# Reshaping a minibinder against DecR

The target is the DNA-binding transcriptional activator DecR: MTTDLDKTDRAILAALQNDGRMSNARLAETVGLSETPCARRLKRLESEGYIDQYRAMLSRSALGFGVVAFVYVRFAVHDRTVATRFEREVQAIPRILSCHNVSGSADYILQVVARDLDDYGTFMRDEMRSLPGVTSVESALSLREVKANGGLPLS

The starting design is a 90-residue minibinder: GLTGEEKAANQAEWDRELAPFRKAEEPAHGPLGNFISALLKLMDEEDKGSSPEKIERASQAVDIALKPATKAYAPVQKANKKLEKAKKKM

The site on DecR combines a helical stretch, Leu117 to Arg129, with a strand and loop running from Val137 to Arg144, and the target's Gly66 and Val67 lie alongside. It offers hydrophobic side chains, including Leu117, Met124 and Leu141, as well as the charges of Asp118, Arg125, Arg129 and Arg144. The binder meets it with two helices.

All structures and changes in binding here are computed, and none is confirmed by measurement. Each mutant is built on and compared with the reference, meaning the best design so far, initially the starting one. Swaps always refer to the binder.

## 1. Glu25Gln/Leu32Asp/Leu40Ile

The predicted affinity of Glu25Gln/Leu32Asp/Leu40Ile, set against the reference, comes out far behind. In the reference, helix 1 rests Leu32 on target Leu141 and Leu40 on target Val137, while Glu25 grazes target Leu143. The mutant cannot be placed reliably on DecR. A carboxylate facing a leucine is a likely liability, though the swaps are not tested separately.

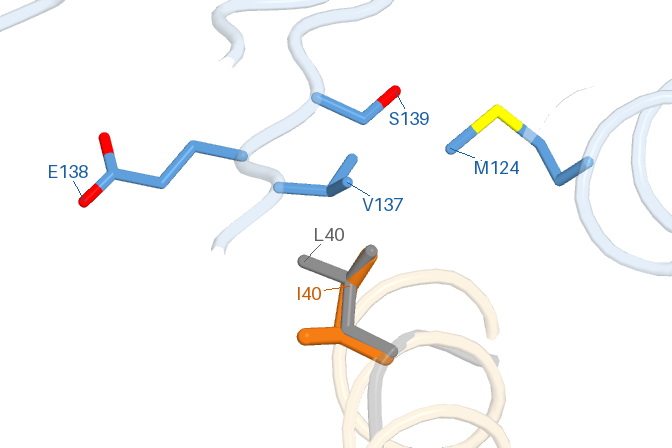
Leu40Ile near target Met124, Val137 and Ser139, with the old side chain gray, the new one orange and target residues blue. These views use one predicted model apiece and draw its polar contacts as dashes; the text counts only contacts that most of the models share.

## 2. Leu32Phe/Leu39Gly/Glu46Asp

The modelled interface after Leu32Phe/Leu39Gly/Glu46Asp is plausibly much less stable, and no dependable binding mode emerges. Beforehand, binder Leu39 nestles among target Tyr120, Gly121, Met124 and Arg125, Leu32 meets target Leu141, and Glu46 pairs with target Arg125 and Arg129. Glycine removes a well-packed side chain and tends to loosen helices, so it is my main suspect, without clearing the other two.

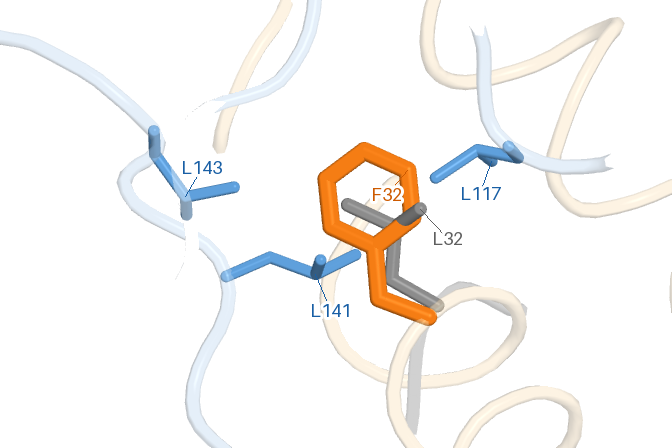
Leu32Phe beside target Leu117, Leu141 and Leu143.

## 3. Glu84Val

Predicted affinity for DecR following Glu84Val is roughly maintained. Neither side chain at this helix 2 position holds a steady contact with the target. Binder Lys87 loses its hydrogen bond to the backbone of target Val146, apparently at little cost. The swap is not kept.

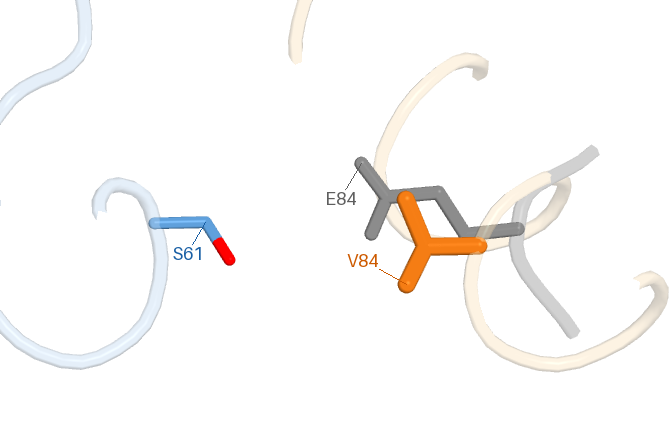
Glu84Val with target Ser61.

## 4. Tyr73Glu

Introduced into the binder, Tyr73Glu gives a computed affinity that is compromised. The tyrosine, on helix 2, lies against target Leu117 and hydrogen-bonds to the backbone of target Ser142. Glutamate still reaches the leucine but loses the bond. Elsewhere, binder Glu84 gains a hydrogen bond to target Ser61, and the Lys87 bond goes again. The cost may come from putting a charge where a ring covered hydrophobic surface.

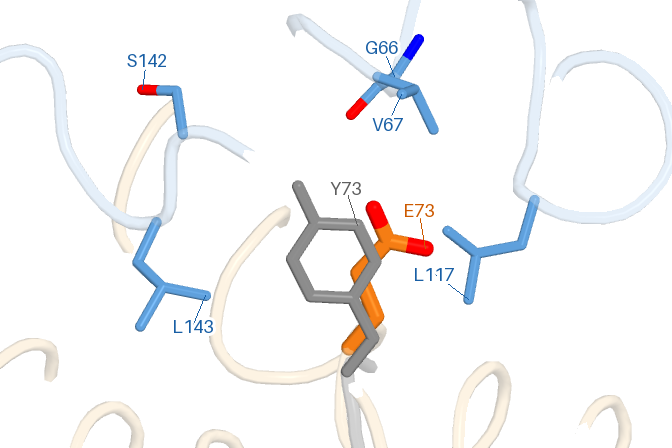
Tyr73Glu among target Gly66, Leu117, Ser142 and Leu143.

## 5. Leu42Ala

Leu42Ala is predicted to have essentially no effect on binding. Shortening this helix 1 leucine nearly removes its contact with target Arg125, but binder Met43 now leans on that arginine and binder Ser59 hydrogen-bonds to it, which may compensate. Binder Glu25 also settles against target Leu143. The starting design remains the reference.

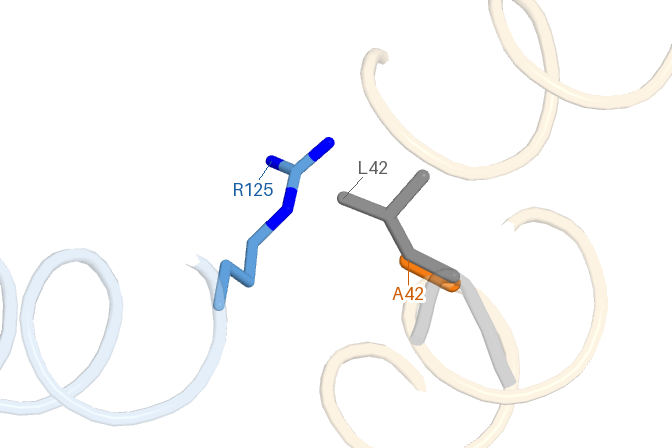
Leu42Ala next to target Arg125.

## 6. Phe35Leu/Leu42Ala

Modelled binding strength for Phe35Leu/Leu42Ala seems lower than for the reference. Position 35 on helix 1 still touches target Leu117, but binder Ile36 loses target Tyr120 and binder Leu39 loses target Met124. New polar contacts, including a salt bridge from Glu25 to target Arg144, apparently fall short of compensating. Since Leu42Ala alone is neutral, the missing ring is the probable cause, perhaps because it helps seat its neighbors.

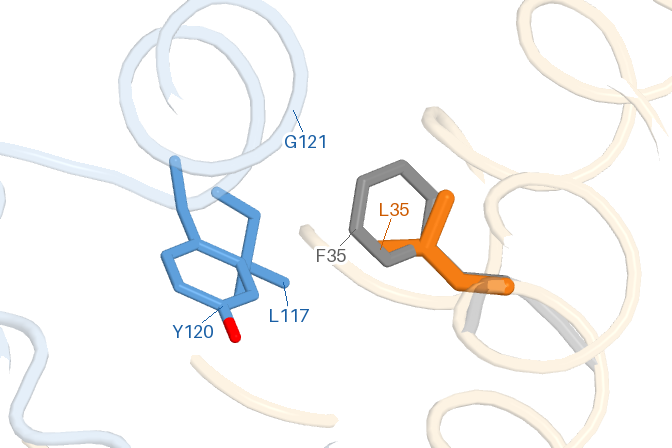
Phe35Leu with target Leu117, Tyr120 and Gly121.

## 7. Ala69Phe

Against the reference, the expected affinity of Ala69Phe comes out far behind. The alanine on helix 2 only brushes target Leu117, and with phenylalanine there the complex has no trustworthy arrangement. I infer that there is no room for a ring, which could collide with the target or with the binder's other helix.

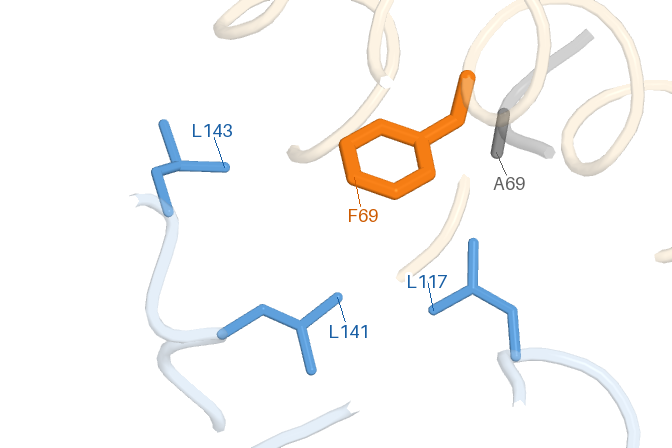
Ala69Phe near target Leu117, Leu141 and Leu143.

## 8. Glu46Leu

The computed interface after Glu46Leu is plausibly more stable. This helix 1 position gives up its salt bridges to target Arg125 and Arg129 while staying against Arg129. Exposed ion pairs often earn little once desolvation is paid for, and leucine may suit both the arginine's aliphatic stem and the binder's helix. This mutant becomes the reference.

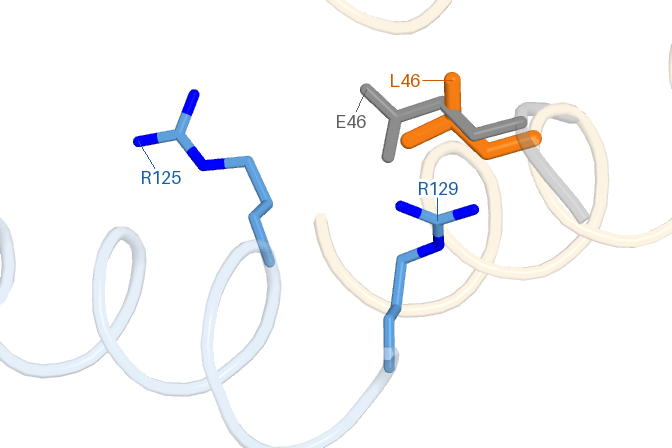
Glu46Leu beside target Arg125 and Arg129.

## 9. Glu25Asn

Following Glu25Asn, predicted affinity decreases relative to the new reference. Both side chains merely skim target Leu143, and binder Tyr73 gains contact with that leucine, so the contacts do not explain the loss. Asparagine's poor helix propensity could matter in helix 1.

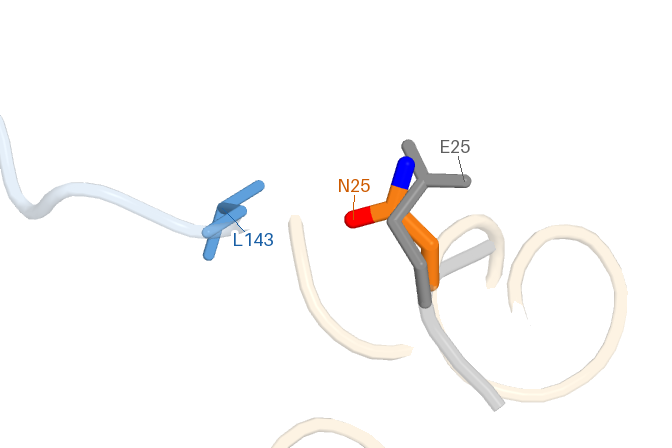
Glu25Asn with target Leu143.

## 10. Asp47Trp/Leu66Arg/Lys87Ile

Asp47Trp/Leu66Arg/Lys87Ile gives a modelled affinity that is broadly conserved. Trp47 trades a salt bridge with target Arg129 for packing across that arginine and target Val134 to Val137, plus a hydrogen bond to the Val134 backbone. On helix 2, binder Arg66 leaves target Leu117 and forms a salt bridge with target Asp118, while Ile87 makes no lasting contact.

Binder Ile36 and Leu39 also lose target Tyr120 and Arg125, respectively. Gains and losses may cancel, and none of these swaps is carried forward.

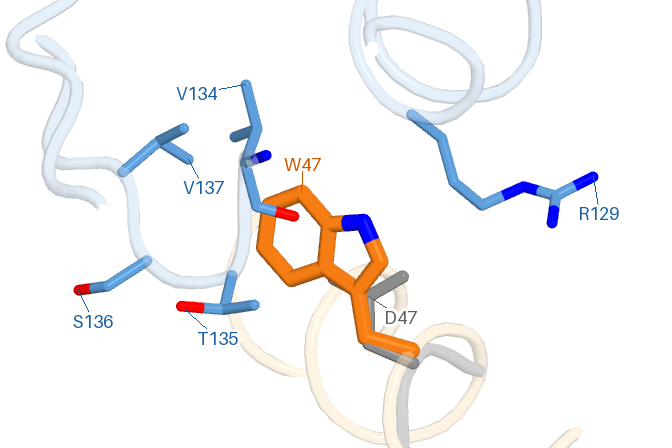
Asp47Trp with target Arg129 and Val134 through Val137.

## 11. Pro20Gly/Tyr73Phe

When introduced into this binder, Pro20Gly/Tyr73Phe improves predicted binding. Phe73 stays on target Leu117 without the hydrogen bond to target Ser142. Read alongside Tyr73Glu, this suggests that the ring matters more than the hydroxyl. Position 20 has no steady target contact either way, but removing proline could relax helix 1, so either swap may supply the gain. Both join Glu46Leu in the reference.

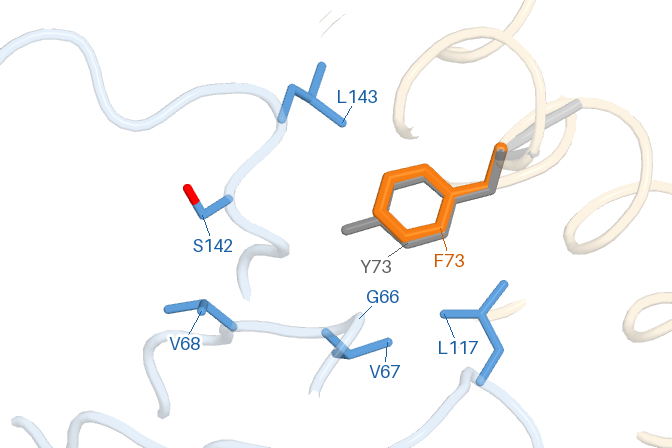
Tyr73Phe among target Gly66, Val67, Leu117, Ser142 and Leu143.

## 12. Ile36Thr/Thr70Val

Computed binding strength for Ile36Thr/Thr70Val seems lower than for the reference. Binder Ile36 spans target Tyr120, Ser139 and Leu141, whereas threonine retains only Leu141. On helix 2, Val70 meets target Leu117 more fully than threonine does. That gain probably cannot offset a smaller, more polar residue between the target's helix and strand.

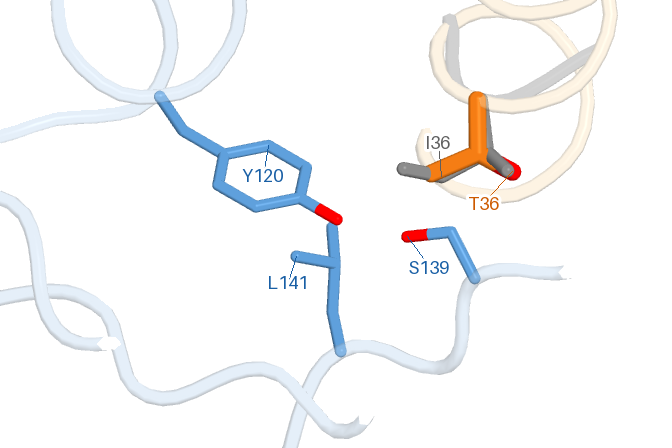
Ile36Thr with target Tyr120, Ser139 and Leu141.

## 13. Asp47Glu/Asn80Pro/Glu84Ser

In predicted affinity, Asp47Glu/Asn80Pro/Glu84Ser trails the reference by a wide margin. Glu47 loses the salt bridge to target Arg129 and just grazes target Val134 and Thr135. Pro80 gives up asparagine's hydrogen bond to the backbone of target Leu143 and its contact with target Arg144, and may distort helix 2. Ser84 loses only a faint touch on target Ser61. Binder Phe21 and Met43 shed contacts too, so both ends of the interface look disturbed, and blame cannot be assigned to one swap.

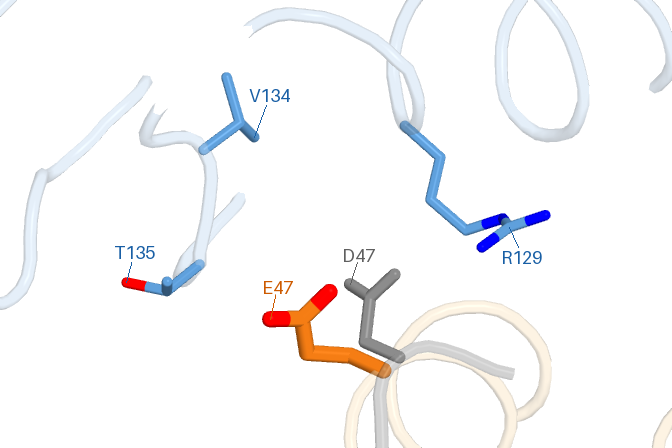
Asp47Glu near target Arg129, Val134 and Thr135.

## 14. Leu39Ala/Leu40Ala/Thr70Ile

After Leu39Ala/Leu40Ala/Thr70Ile, the modelled interface is plausibly far less stable. The alanines scarcely reach target Met124 and Val137, where the leucines cover the target's helix and strand, and position 70 remains marginal to target Leu117. Binder Leu32 and Met43 find extra contacts, but Asp47 loses its salt bridge. A hollowed hydrophobic center is the simplest reading.

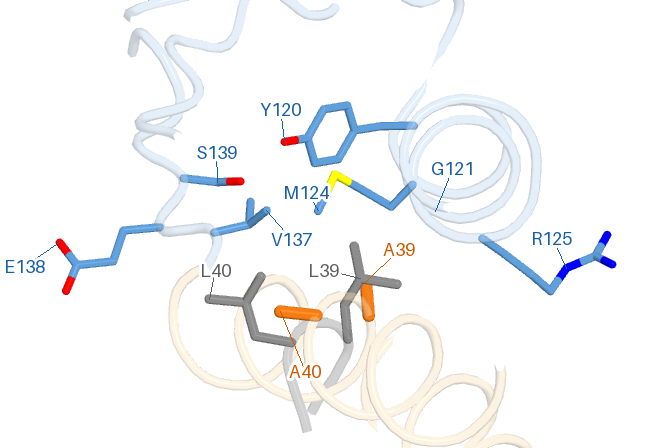
Leu39Ala/Leu40Ala with target Tyr120, Gly121, Met124, Arg125 and Val137.

## 15. Leu46Ile/Leu66Val

Expected affinity following Leu46Ile/Leu66Val decreases. Binder Ile46 still meets target Arg129, and binder Val66 still meets target Leu117 and Asp118, but the salt bridge from Asp47 to target Arg129 disappears. Both new residues are beta-branched, and may fit these helical positions less comfortably than leucine.

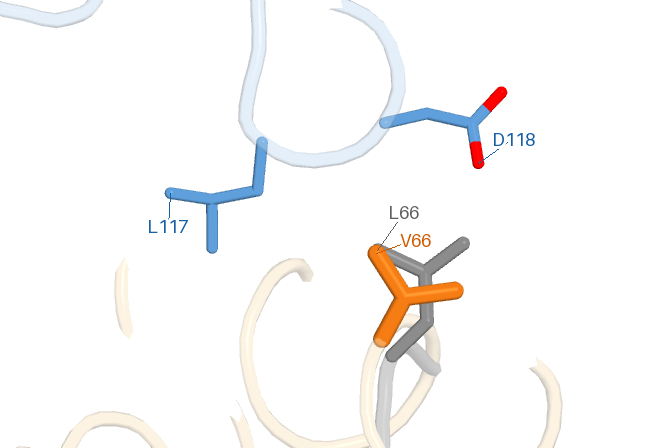
Leu66Val beside target Leu117 and Asp118.

## 16. Phe21Ala/Pro68Ala/Glu84Asp

Introduced together, Phe21Ala/Pro68Ala/Glu84Asp give a predicted affinity that is improved. Ala21 surrenders the ring's packing against target Leu143 and Arg144. In exchange, binder Glu25 lies along Arg144 and forms a salt bridge with it, and binder Leu32 gains target Leu117. Neither Ala68 nor Asp84 steadily touches DecR. Removing the ring may free the arginine, and replacing proline may steady helix 2, but these effects are not separated. All three swaps enter the reference.

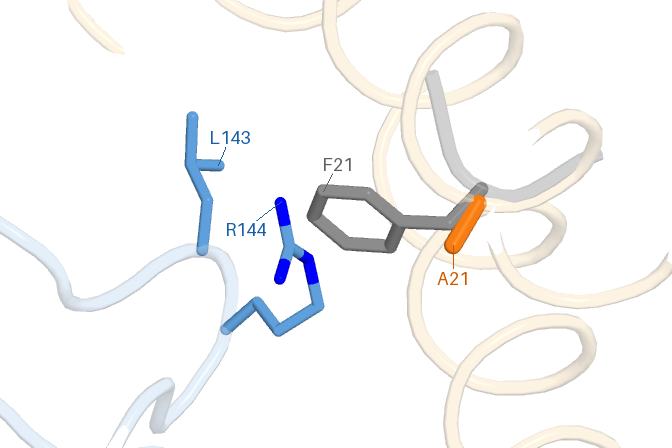
Phe21Ala with target Leu143 and Arg144.

## 17. Leu18Phe/Arg22Leu/Leu66Phe

Leu18Phe/Arg22Leu/Leu66Phe is predicted to impair binding. On helix 1, Leu22 removes a positive charge close to target Arg144, and position 18 stays at the fringe of that arginine. Binder Phe66 touches target Leu117 and Asp118, just as leucine does. The contacts offer no clear explanation, and the reference stands.

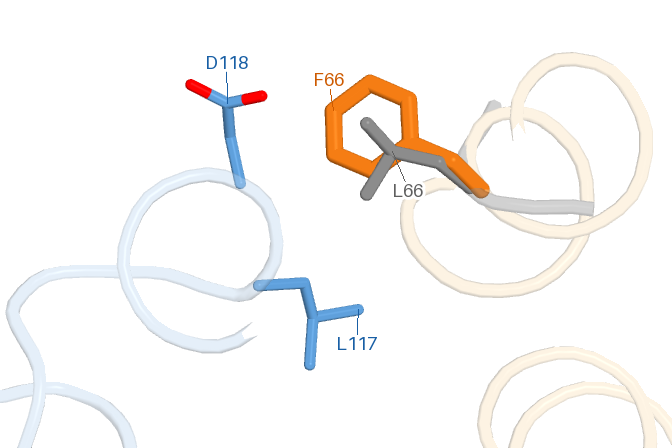
Leu66Phe beside target Leu117 and Asp118.

## The final design and what DecR wants

The best design is mutant 16, which carries Pro20Gly/Phe21Ala/Glu46Leu/Pro68Ala/Tyr73Phe/Glu84Asp. It is predicted to bind far better than the start, with a confidently modelled interface.

Its sequence is: GLTGEEKAANQAEWDRELAGARKAEEPAHGPLGNFISALLKLMDELDKGSSPEKIERASQAVDIALKAATKAFAPVQKANKKLDKAKKKM

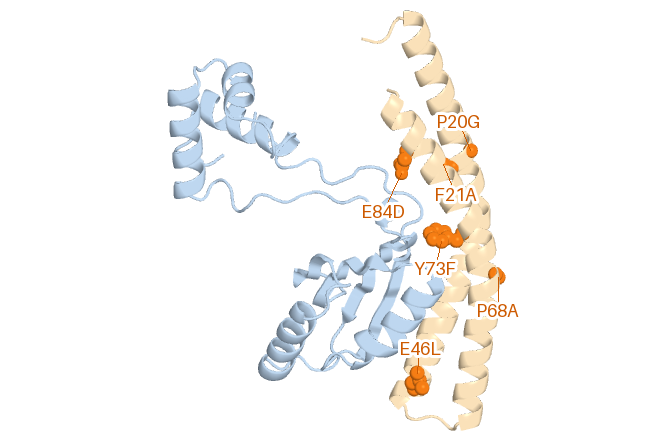
The final complex, with DecR pale blue, the binder pale orange and side chains that differ from the start as orange spheres.

The predictions favor a substantial hydrophobic face on helix 1, with binder Leu32, Phe35, Ile36, Leu39, Leu40 and Met43 covering the target's helix and strand. Near target Arg129 they prefer leucine to glutamate at binder position 46, with Asp47 supplying the salt bridge. On helix 2 they favor Leu66 and an aromatic ring at 73 against target Leu117, and a small residue at 69. Polar side chains hold the rim: binder Glu25 pairs with target Arg144, while Gln77 and Asn80 hydrogen-bond to the backbones of target Gly66 and Leu143. Binder positions 42 and 84 look tolerant, and the ring at 21 seems dispensable.

The predictions discourage shrinking the central hydrophobic residues or making them polar, crowding position 69, charging position 73, and adding proline to a contacting helix. Several of these preferences rest on combined swaps, so they are less certain than those tested singly.